Side-chain replacements in a minibinder against a putative quinol monooxygenase

The target is a putative quinol monooxygenase from Vibrio.

Target sequence: MSNINIIATLHTSAFSKESVRTAMKTVESLSRLEDGCIKYDLYEISEEFKGLPSTGGDFLVIETWKDQESLDRHAKSEHFLNLVSKFNEEELKITVQIINKLK

Starting binder sequence: MKNKLSKKEANKKAEEMLGKLAEGVKKMGKMVEEGKKPKEGEKENEEFIKNSHEIYKFVLEQIAEEDKEMFKVKIEGLRVAYFALFDELLLQSQ

Predicted starting complex, target first:
Amino acid sequence: MSNINIIATLHTSAFSKESVRTAMKTVESLSRLEDGCIKYDLYEISEEFKGLPSTGGDFLVIETWKDQESLDRHAKSEHFLNLVSKFNEEELKITVQIINKLK
Amino acid sequence: MKNKLSKKEANKKAEEMLGKLAEGVKKMGKMVEEGKKPKEGEKENEEFIKNSHEIYKFVLEQIAEEDKEMFKVKIEGLRVAYFALFDELLLQSQ
Repeated sequence: MSNINIIATLHTSAFSKESVRTAMKTVESLSRLEDGCIKYDLYEISEEFKGLPSTGGDFLVIETWKDQESLDRHAKSEHFLNLVSKFNEEELKITVQIINKLK
Repeated sequence: MKNKLSKKEANKKAEEMLGKLAEGVKKMGKMVEEGKKPKEGEKENEEFIKNSHEIYKFVLEQIAEEDKEMFKVKIEGLRVAYFALFDELLLQSQ
């Protein structure tokens, strides 16, 4: 059974970015304590590099979960549900990619 | 017709609404000092979130364009402070 690797990209507004940054630092800390969390690392997305366009978004999380059960528990965790309750769609949009290492 | 506040009246109302957010920050700070559990702060947290969205909407609809950024920055500062305090209850409960 392979781990589940996720890239989550967070889109904020100019006036929600710092609130989202603060909230996500807590989510990072608490997610790392979850049973089945192998990696949960928060990044800020920087500007384009040498004319190559950015994917967009403001923050990115690189996640690795042991299995689907662990990821499902994360989605129901108090810290994740609290994060979602803080912001409306204009303030925070999250997109998710499940990724696999190429053979 | 119903949305005709003068610039001065709208700014005064926005400042009053900001005062309510600041009161929320003070209340949550006291809960953190008292070592409250996240459950004990849940209702206050929901009220703060509701109030923060109300003033955001008021600013969008009623505040003159040249003043909107100032109020949005003030709202964001109070939200950053508040969420850090409530999340301290979450962190302490671990």

Every structure and outcome described here is a computed prediction, and none rests on a binding measurement.

1. The first variant combines I49L in helix 2 with V80H in helix 3, and its predicted affinity is much lower. In the parent sequence, binder Ile49 rests against target Lys86, and binder Val80 against target Glu18. The variant cannot be placed reliably on the target. A larger, polar histidine may fit poorly in valine's space, but either replacement could be responsible, and both are dropped.

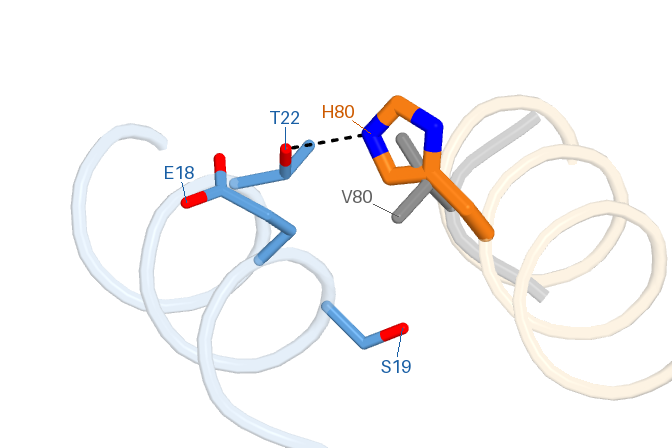
V80H near target Glu18, Ser19 and Thr22, with the old side chain gray, the new one orange and the target residues blue. Only one of the repeated predictions is pictured each time, with dashes for its possible hydrogen bonds; the text counts only contacts that most of the models share.

2. Q94K, at the binder's C terminus, is predicted to be beneficial. Lysine keeps glutamine's contact with target Leu30 and adds a salt bridge to target Glu78, so its long, positively tipped chain appears to suit both neighbors. Elsewhere, binder Asp87 gains a hydrogen bond to target Asn82, while binder Tyr56 loses one to the backbone of target Phe15. This variant becomes the parent sequence.

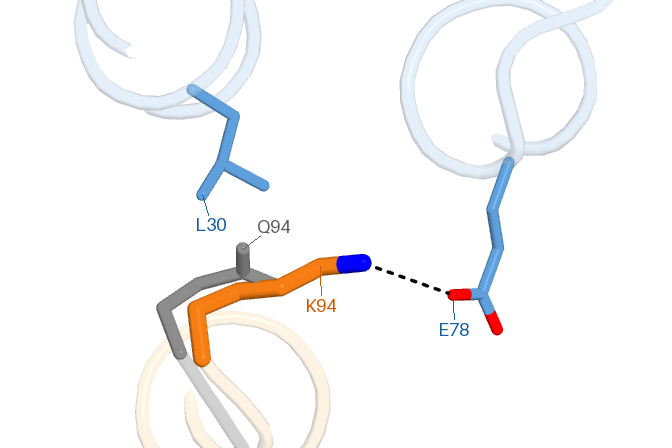
Q94K beside target Leu30 and Glu78.

3. Y56L in helix 2 and E69K in helix 3 are together predicted to be strongly deleterious. Binder Tyr56 only grazes target Phe15 in the parent sequence, and binder Glu69 has no stable partner on the target. These sparse contacts do not explain why the variant lacks a dependable binding mode. It is discarded.

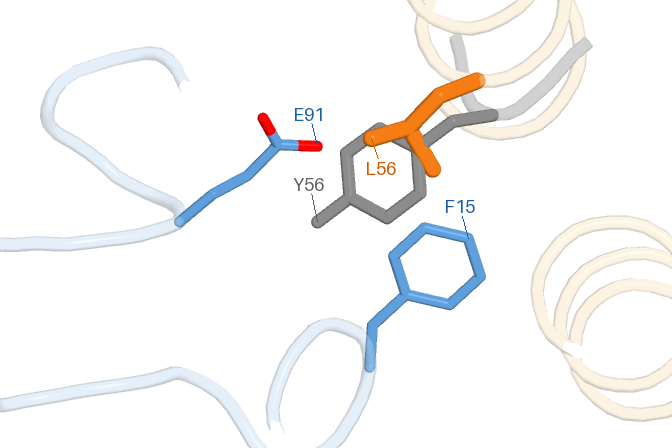
Y56L with target Phe15 and Glu91.

4. With K72F and E76R, both in helix 3, predicted affinity is lower. Binder Glu76 lies against target Phe15 and Ser16 and hydrogen-bonds to the target's Glu18 and Ser19 backbone and Ser19 side chain. Arginine keeps only the Phe15 contact, probably because it cannot accept hydrogen bonds as a carboxylate does. Binder Phe72 also touches Phe15 less than lysine did. New contacts form, from binder Pro38 to target Glu78 and from binder Ile75 and Arg79 to target Phe15, but apparently do not compensate. The parent sequence stands.

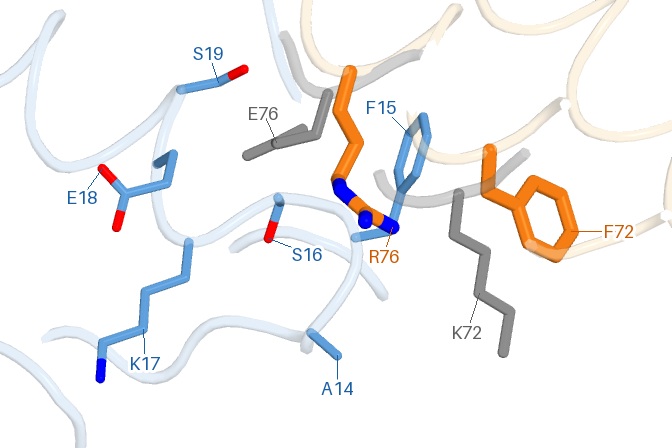
E76R and K72F along target residues Ala14 to Ser19.

5. The combination of I49T, D87Y and K94I gives much lower predicted affinity and is rejected. Binder Asp87, in helix 3, hydrogen-bonds to target Thr26 and Asn82 and pairs with target Lys86; binder Lys94 pairs with target Glu78. Binder Ile49 only brushes target Ser85 and Lys86. No reliable complex emerges for the variant, plausibly because tyrosine and isoleucine cannot supply the two salt bridges.

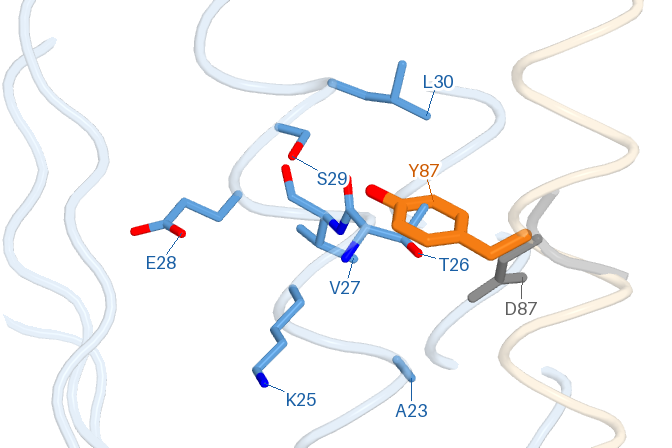
D87Y, laid onto the parent's pose, with target Ala23, Thr26, Leu30 and their neighbors.

6. K72L, R79K and F86Y, all in helix 3, are predicted to be strongly deleterious as a set. In the parent sequence, these positions respectively touch target Phe15, form a salt bridge with target Glu91 and rest on target Asn82. The variant's placement is uncertain. Lysine preserves arginine's charge but may lack its reach, although no single cause is isolated. None is kept.

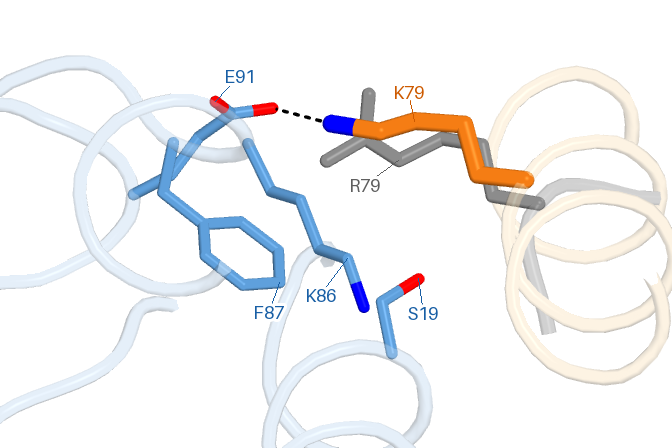
R79K among target Ser19, Lys86, Phe87 and Glu91.

7. Predicted affinity is higher with K26L in helix 1 and I75T in helix 3. Neither position makes steady contact with the target before or after replacement, but binder Tyr56 regains its hydrogen bond to the backbone of target Phe15. The effect may be indirect, through the way the binder's helices settle together. Both replacements enter the parent sequence.

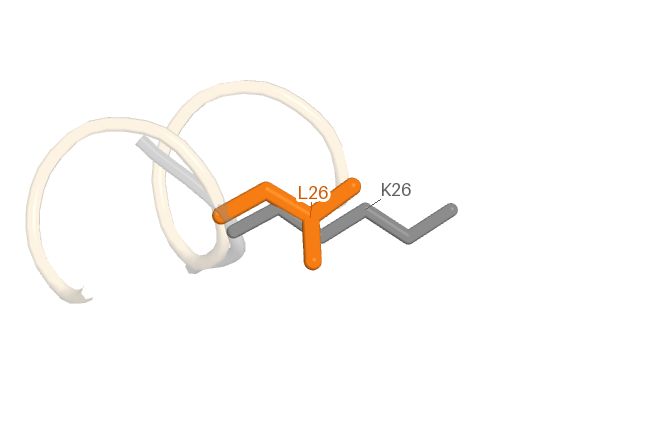
K26L, with no target residue close enough to be drawn.

8. The single replacement N45D, in helix 2, is predicted to be strongly deleterious. Binder Asn45 makes only glancing contact with target Asn82, yet with aspartate the complex is no longer well defined. So slight a contact hardly explains the result. One possibility is repulsion from binder Asp87, which also reaches Asn82. Asparagine stays.

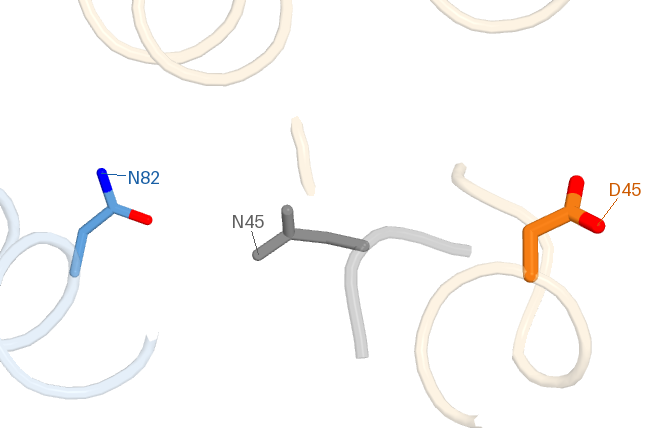
N45D, laid onto the parent's pose, beside target Asn82.

9. H53A in helix 2 and F83A in helix 3 make predicted affinity much lower. Binder His53 touches and hydrogen-bonds to target Glu91, while binder Phe83 nestles among target Ser19, Lys86 and Phe87. The variant has no trustworthy bound arrangement, presumably because methyl groups cannot stand in for these rings. The two effects cannot be separated here, and the parent sequence is retained.

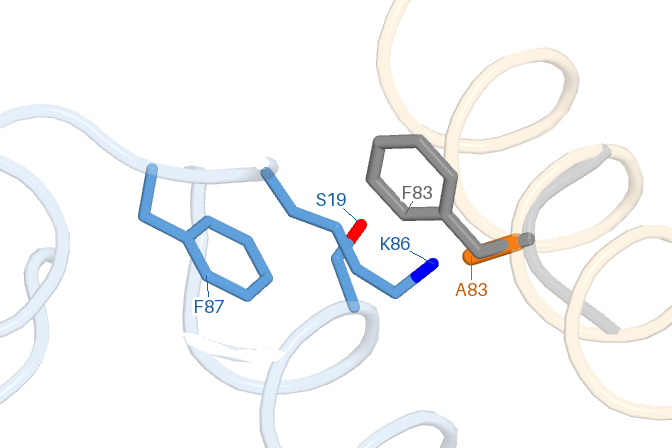
F83A, laid onto the parent's pose, facing target Ser19, Lys86 and Phe87.

10. The pair Y56W and L91F is predicted to be strongly deleterious. Binder Trp56 lies against target Phe15 but lacks tyrosine's hydrogen bond to its backbone. Near the end of helix 3, binder Phe91 keeps leucine's contacts with target Thr26 and Leu30 and adds target Ser29, while binder Asp87 loses its bond to target Asn82. Extra bulk seems to gain packing at the expense of polar interactions. Neither replacement is adopted.

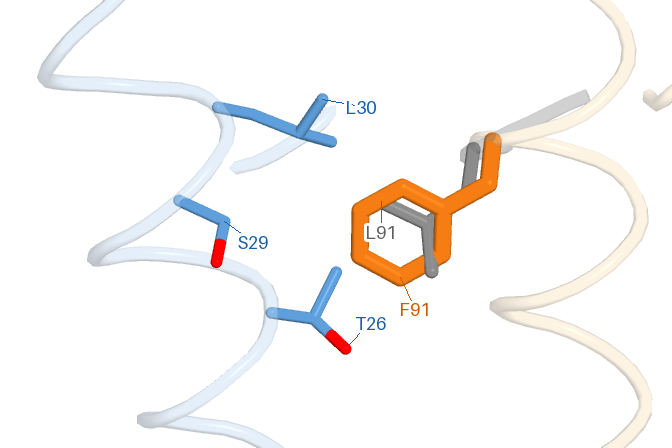
L91F against target Thr26, Ser29 and Leu30.

11. A variant carrying R79D and D87E has much lower predicted affinity and is set aside. The original residues form salt bridges with target Glu91 and Lys86, respectively; the new ones cannot be positioned with confidence. Binder Asp79 would probably repel Glu91, and the extra methylene of binder Glu87 may misalign the hydrogen bonds to target Thr26 and Asn82.

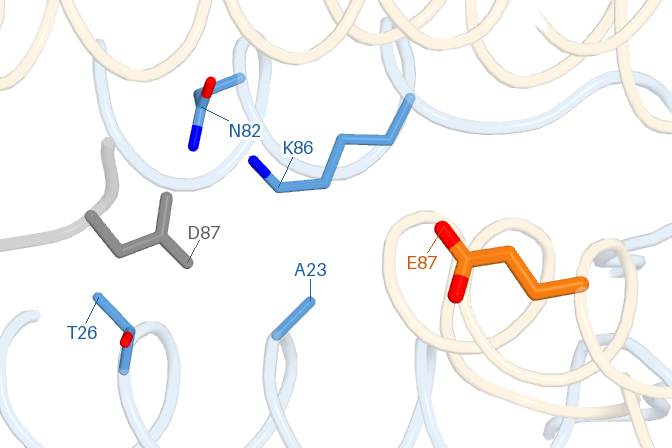
D87E, laid onto the parent's pose, with target Ala23, Thr26, Asn82 and Lys86.

12. A84G, in helix 3, is predicted to be strongly deleterious. Alanine and glycine alike only skim target Thr22, but interactions disappear elsewhere: binder Tyr56 loses its hydrogen bond to target Phe15, and binder Asp87 and Leu90 lose their hold on target Asn82. Glycine favors helices much less than alanine does, so it may loosen the main binding helix. Alanine remains.

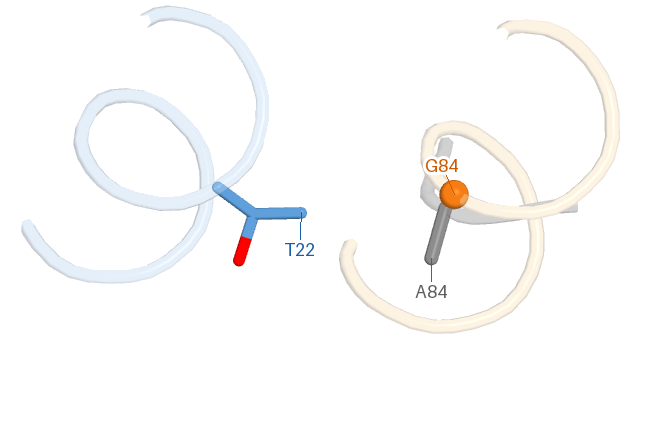
A84G opposite target Thr22.

13. With F83L alone, predicted affinity is much lower. The contacts of binder Phe83 with target Ser19, Lys86 and Phe87 give way to an ill-defined complex. Since leucine is also hydrophobic, this site appears to need the size or flat aromatic face of phenylalanine, which is retained.

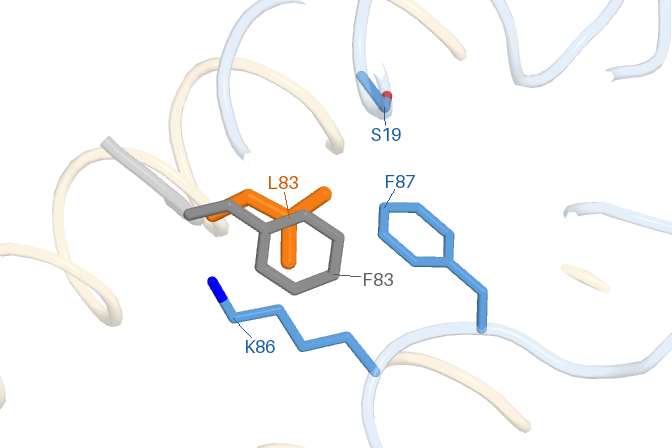
F83L with target Ser19, Lys86 and Phe87.

14. Together, Y56W, E76D and L90F are predicted to be strongly deleterious. In the parent sequence, binder Tyr56 and Glu76 hydrogen-bond to the target segment from Phe15 to Ser19, and binder Leu90 rests on target Glu78 and Asn82. No convincing binding mode remains. Aspartate may be too short to reach glutamate's partners, though the two enlarged side chains could also interfere. All three are dropped.

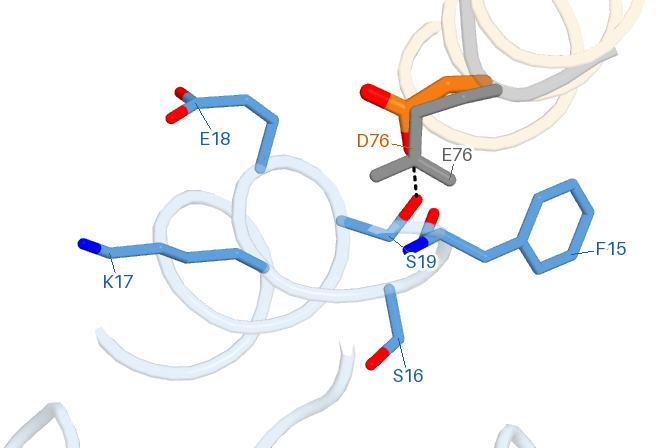
E76D along target residues Phe15 to Ser19.

15. N3K in the N-terminal loop, with E69K and Q92R in helix 3, is predicted to be beneficial. Binder positions 3 and 92 have no steady target contact in either form, and position 69 just grazes target Phe15 in both. Contacts therefore do not explain the gain, although added positive charge may complement the target's nearby glutamates. The result also suggests that Y56L was the greater liability in variant 3. All three replacements join the parent sequence.

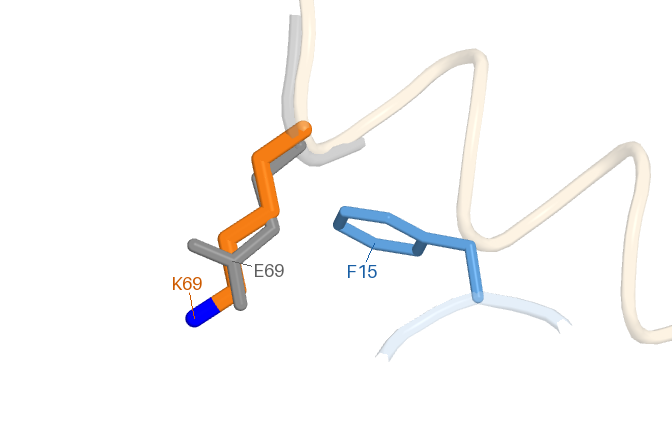
E69K near target Phe15.

16. Predicted affinity is much lower after F83D and L91Y. The parent sequence sets binder Phe83 against target Ser19, Lys86 and Phe87, and binder Leu91 against target Thr26 and Leu30, whereas the variant finds no reliable placement. Burying a carboxylate in place of a ring is likely to be costly, and tyrosine may crowd leucine's site. Neither is kept.

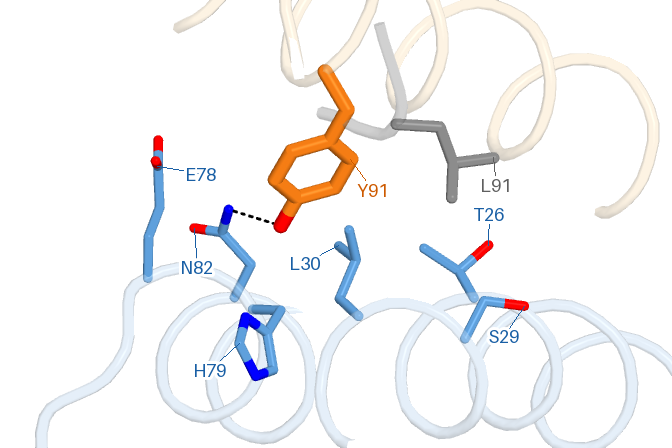
L91Y among target Thr26, Ser29, Leu30, Glu78, His79 and Asn82.

17. G41A and I55L in helix 2, combined with Y82F in helix 3, are predicted to be strongly deleterious. None of the original residues steadily touches the target, so contacts cannot account for the variant's uncertain binding mode. Altered packing within the binder is a possible cause. The parent sequence is unchanged.

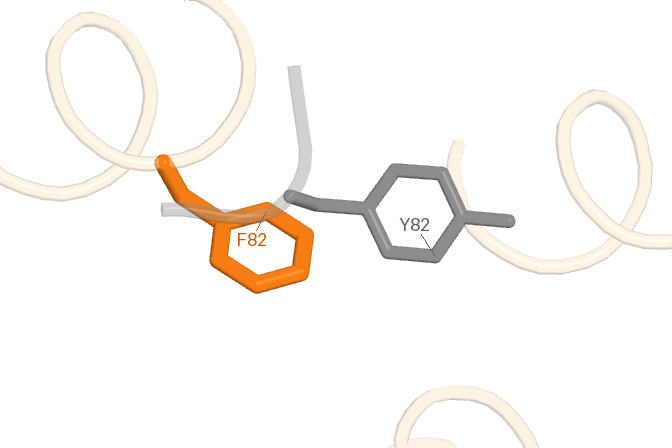
Y82F, laid onto the parent's pose, with no target residue close enough to be drawn.

The best design is variant 15, which carries N3K, K26L, E69K, I75T, Q92R and Q94K. Its predicted affinity is much higher than that of the starting binder, and its interface is modelled with confidence.

Final binder sequence: MKKKLSKKEANKKAEEMLGKLAEGVLKMGKMVEEGKKPKEGEKENEEFIKNSHEIYKFVLEQIAEEDKKMFKVKTEGLRVAYFALFDELLLRSK

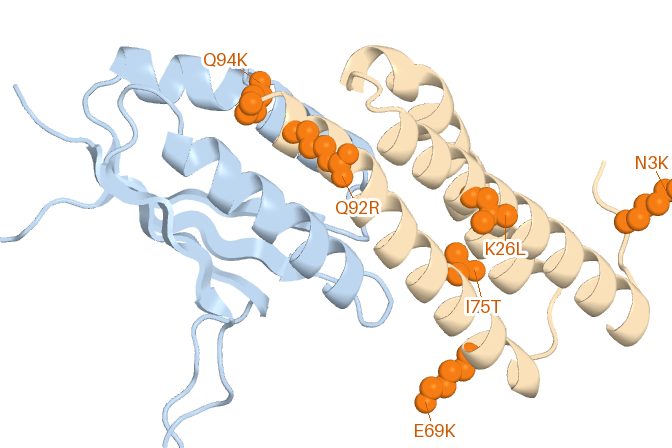
The whole final complex, with the target pale blue, the binder pale orange and the side chains that differ from the start as orange spheres.

The predictions favor an interface carried mainly by binder helix 3, with aromatic Phe83 set against target Ser19, Lys86 and Phe87. Around it they favor charged side chains matched to their partners: binder Glu76 for target Ser19 and the adjoining backbone, binder Arg79 for target Glu91, binder Asp87 for target Thr26, Asn82 and Lys86, and the binder's terminal Lys94 for target Glu78. The binder's Ile49, Val80, Phe86, Leu90, Leu91 and Lys72 supply packing, while its His53 and Tyr56 add hydrogen bonds from helix 2.

Added positive charge at the periphery also appears favorable. The clearest changes to avoid in the binder are a smaller residue at position 83, glycine at 84 and aspartate at 45. Less certainly, because they appear only in combinations, the predictions disfavor reversed charges at 76 and 79, altered side-chain length at 76, 79 and 87, and bulkier residues at 56, 90 and 91.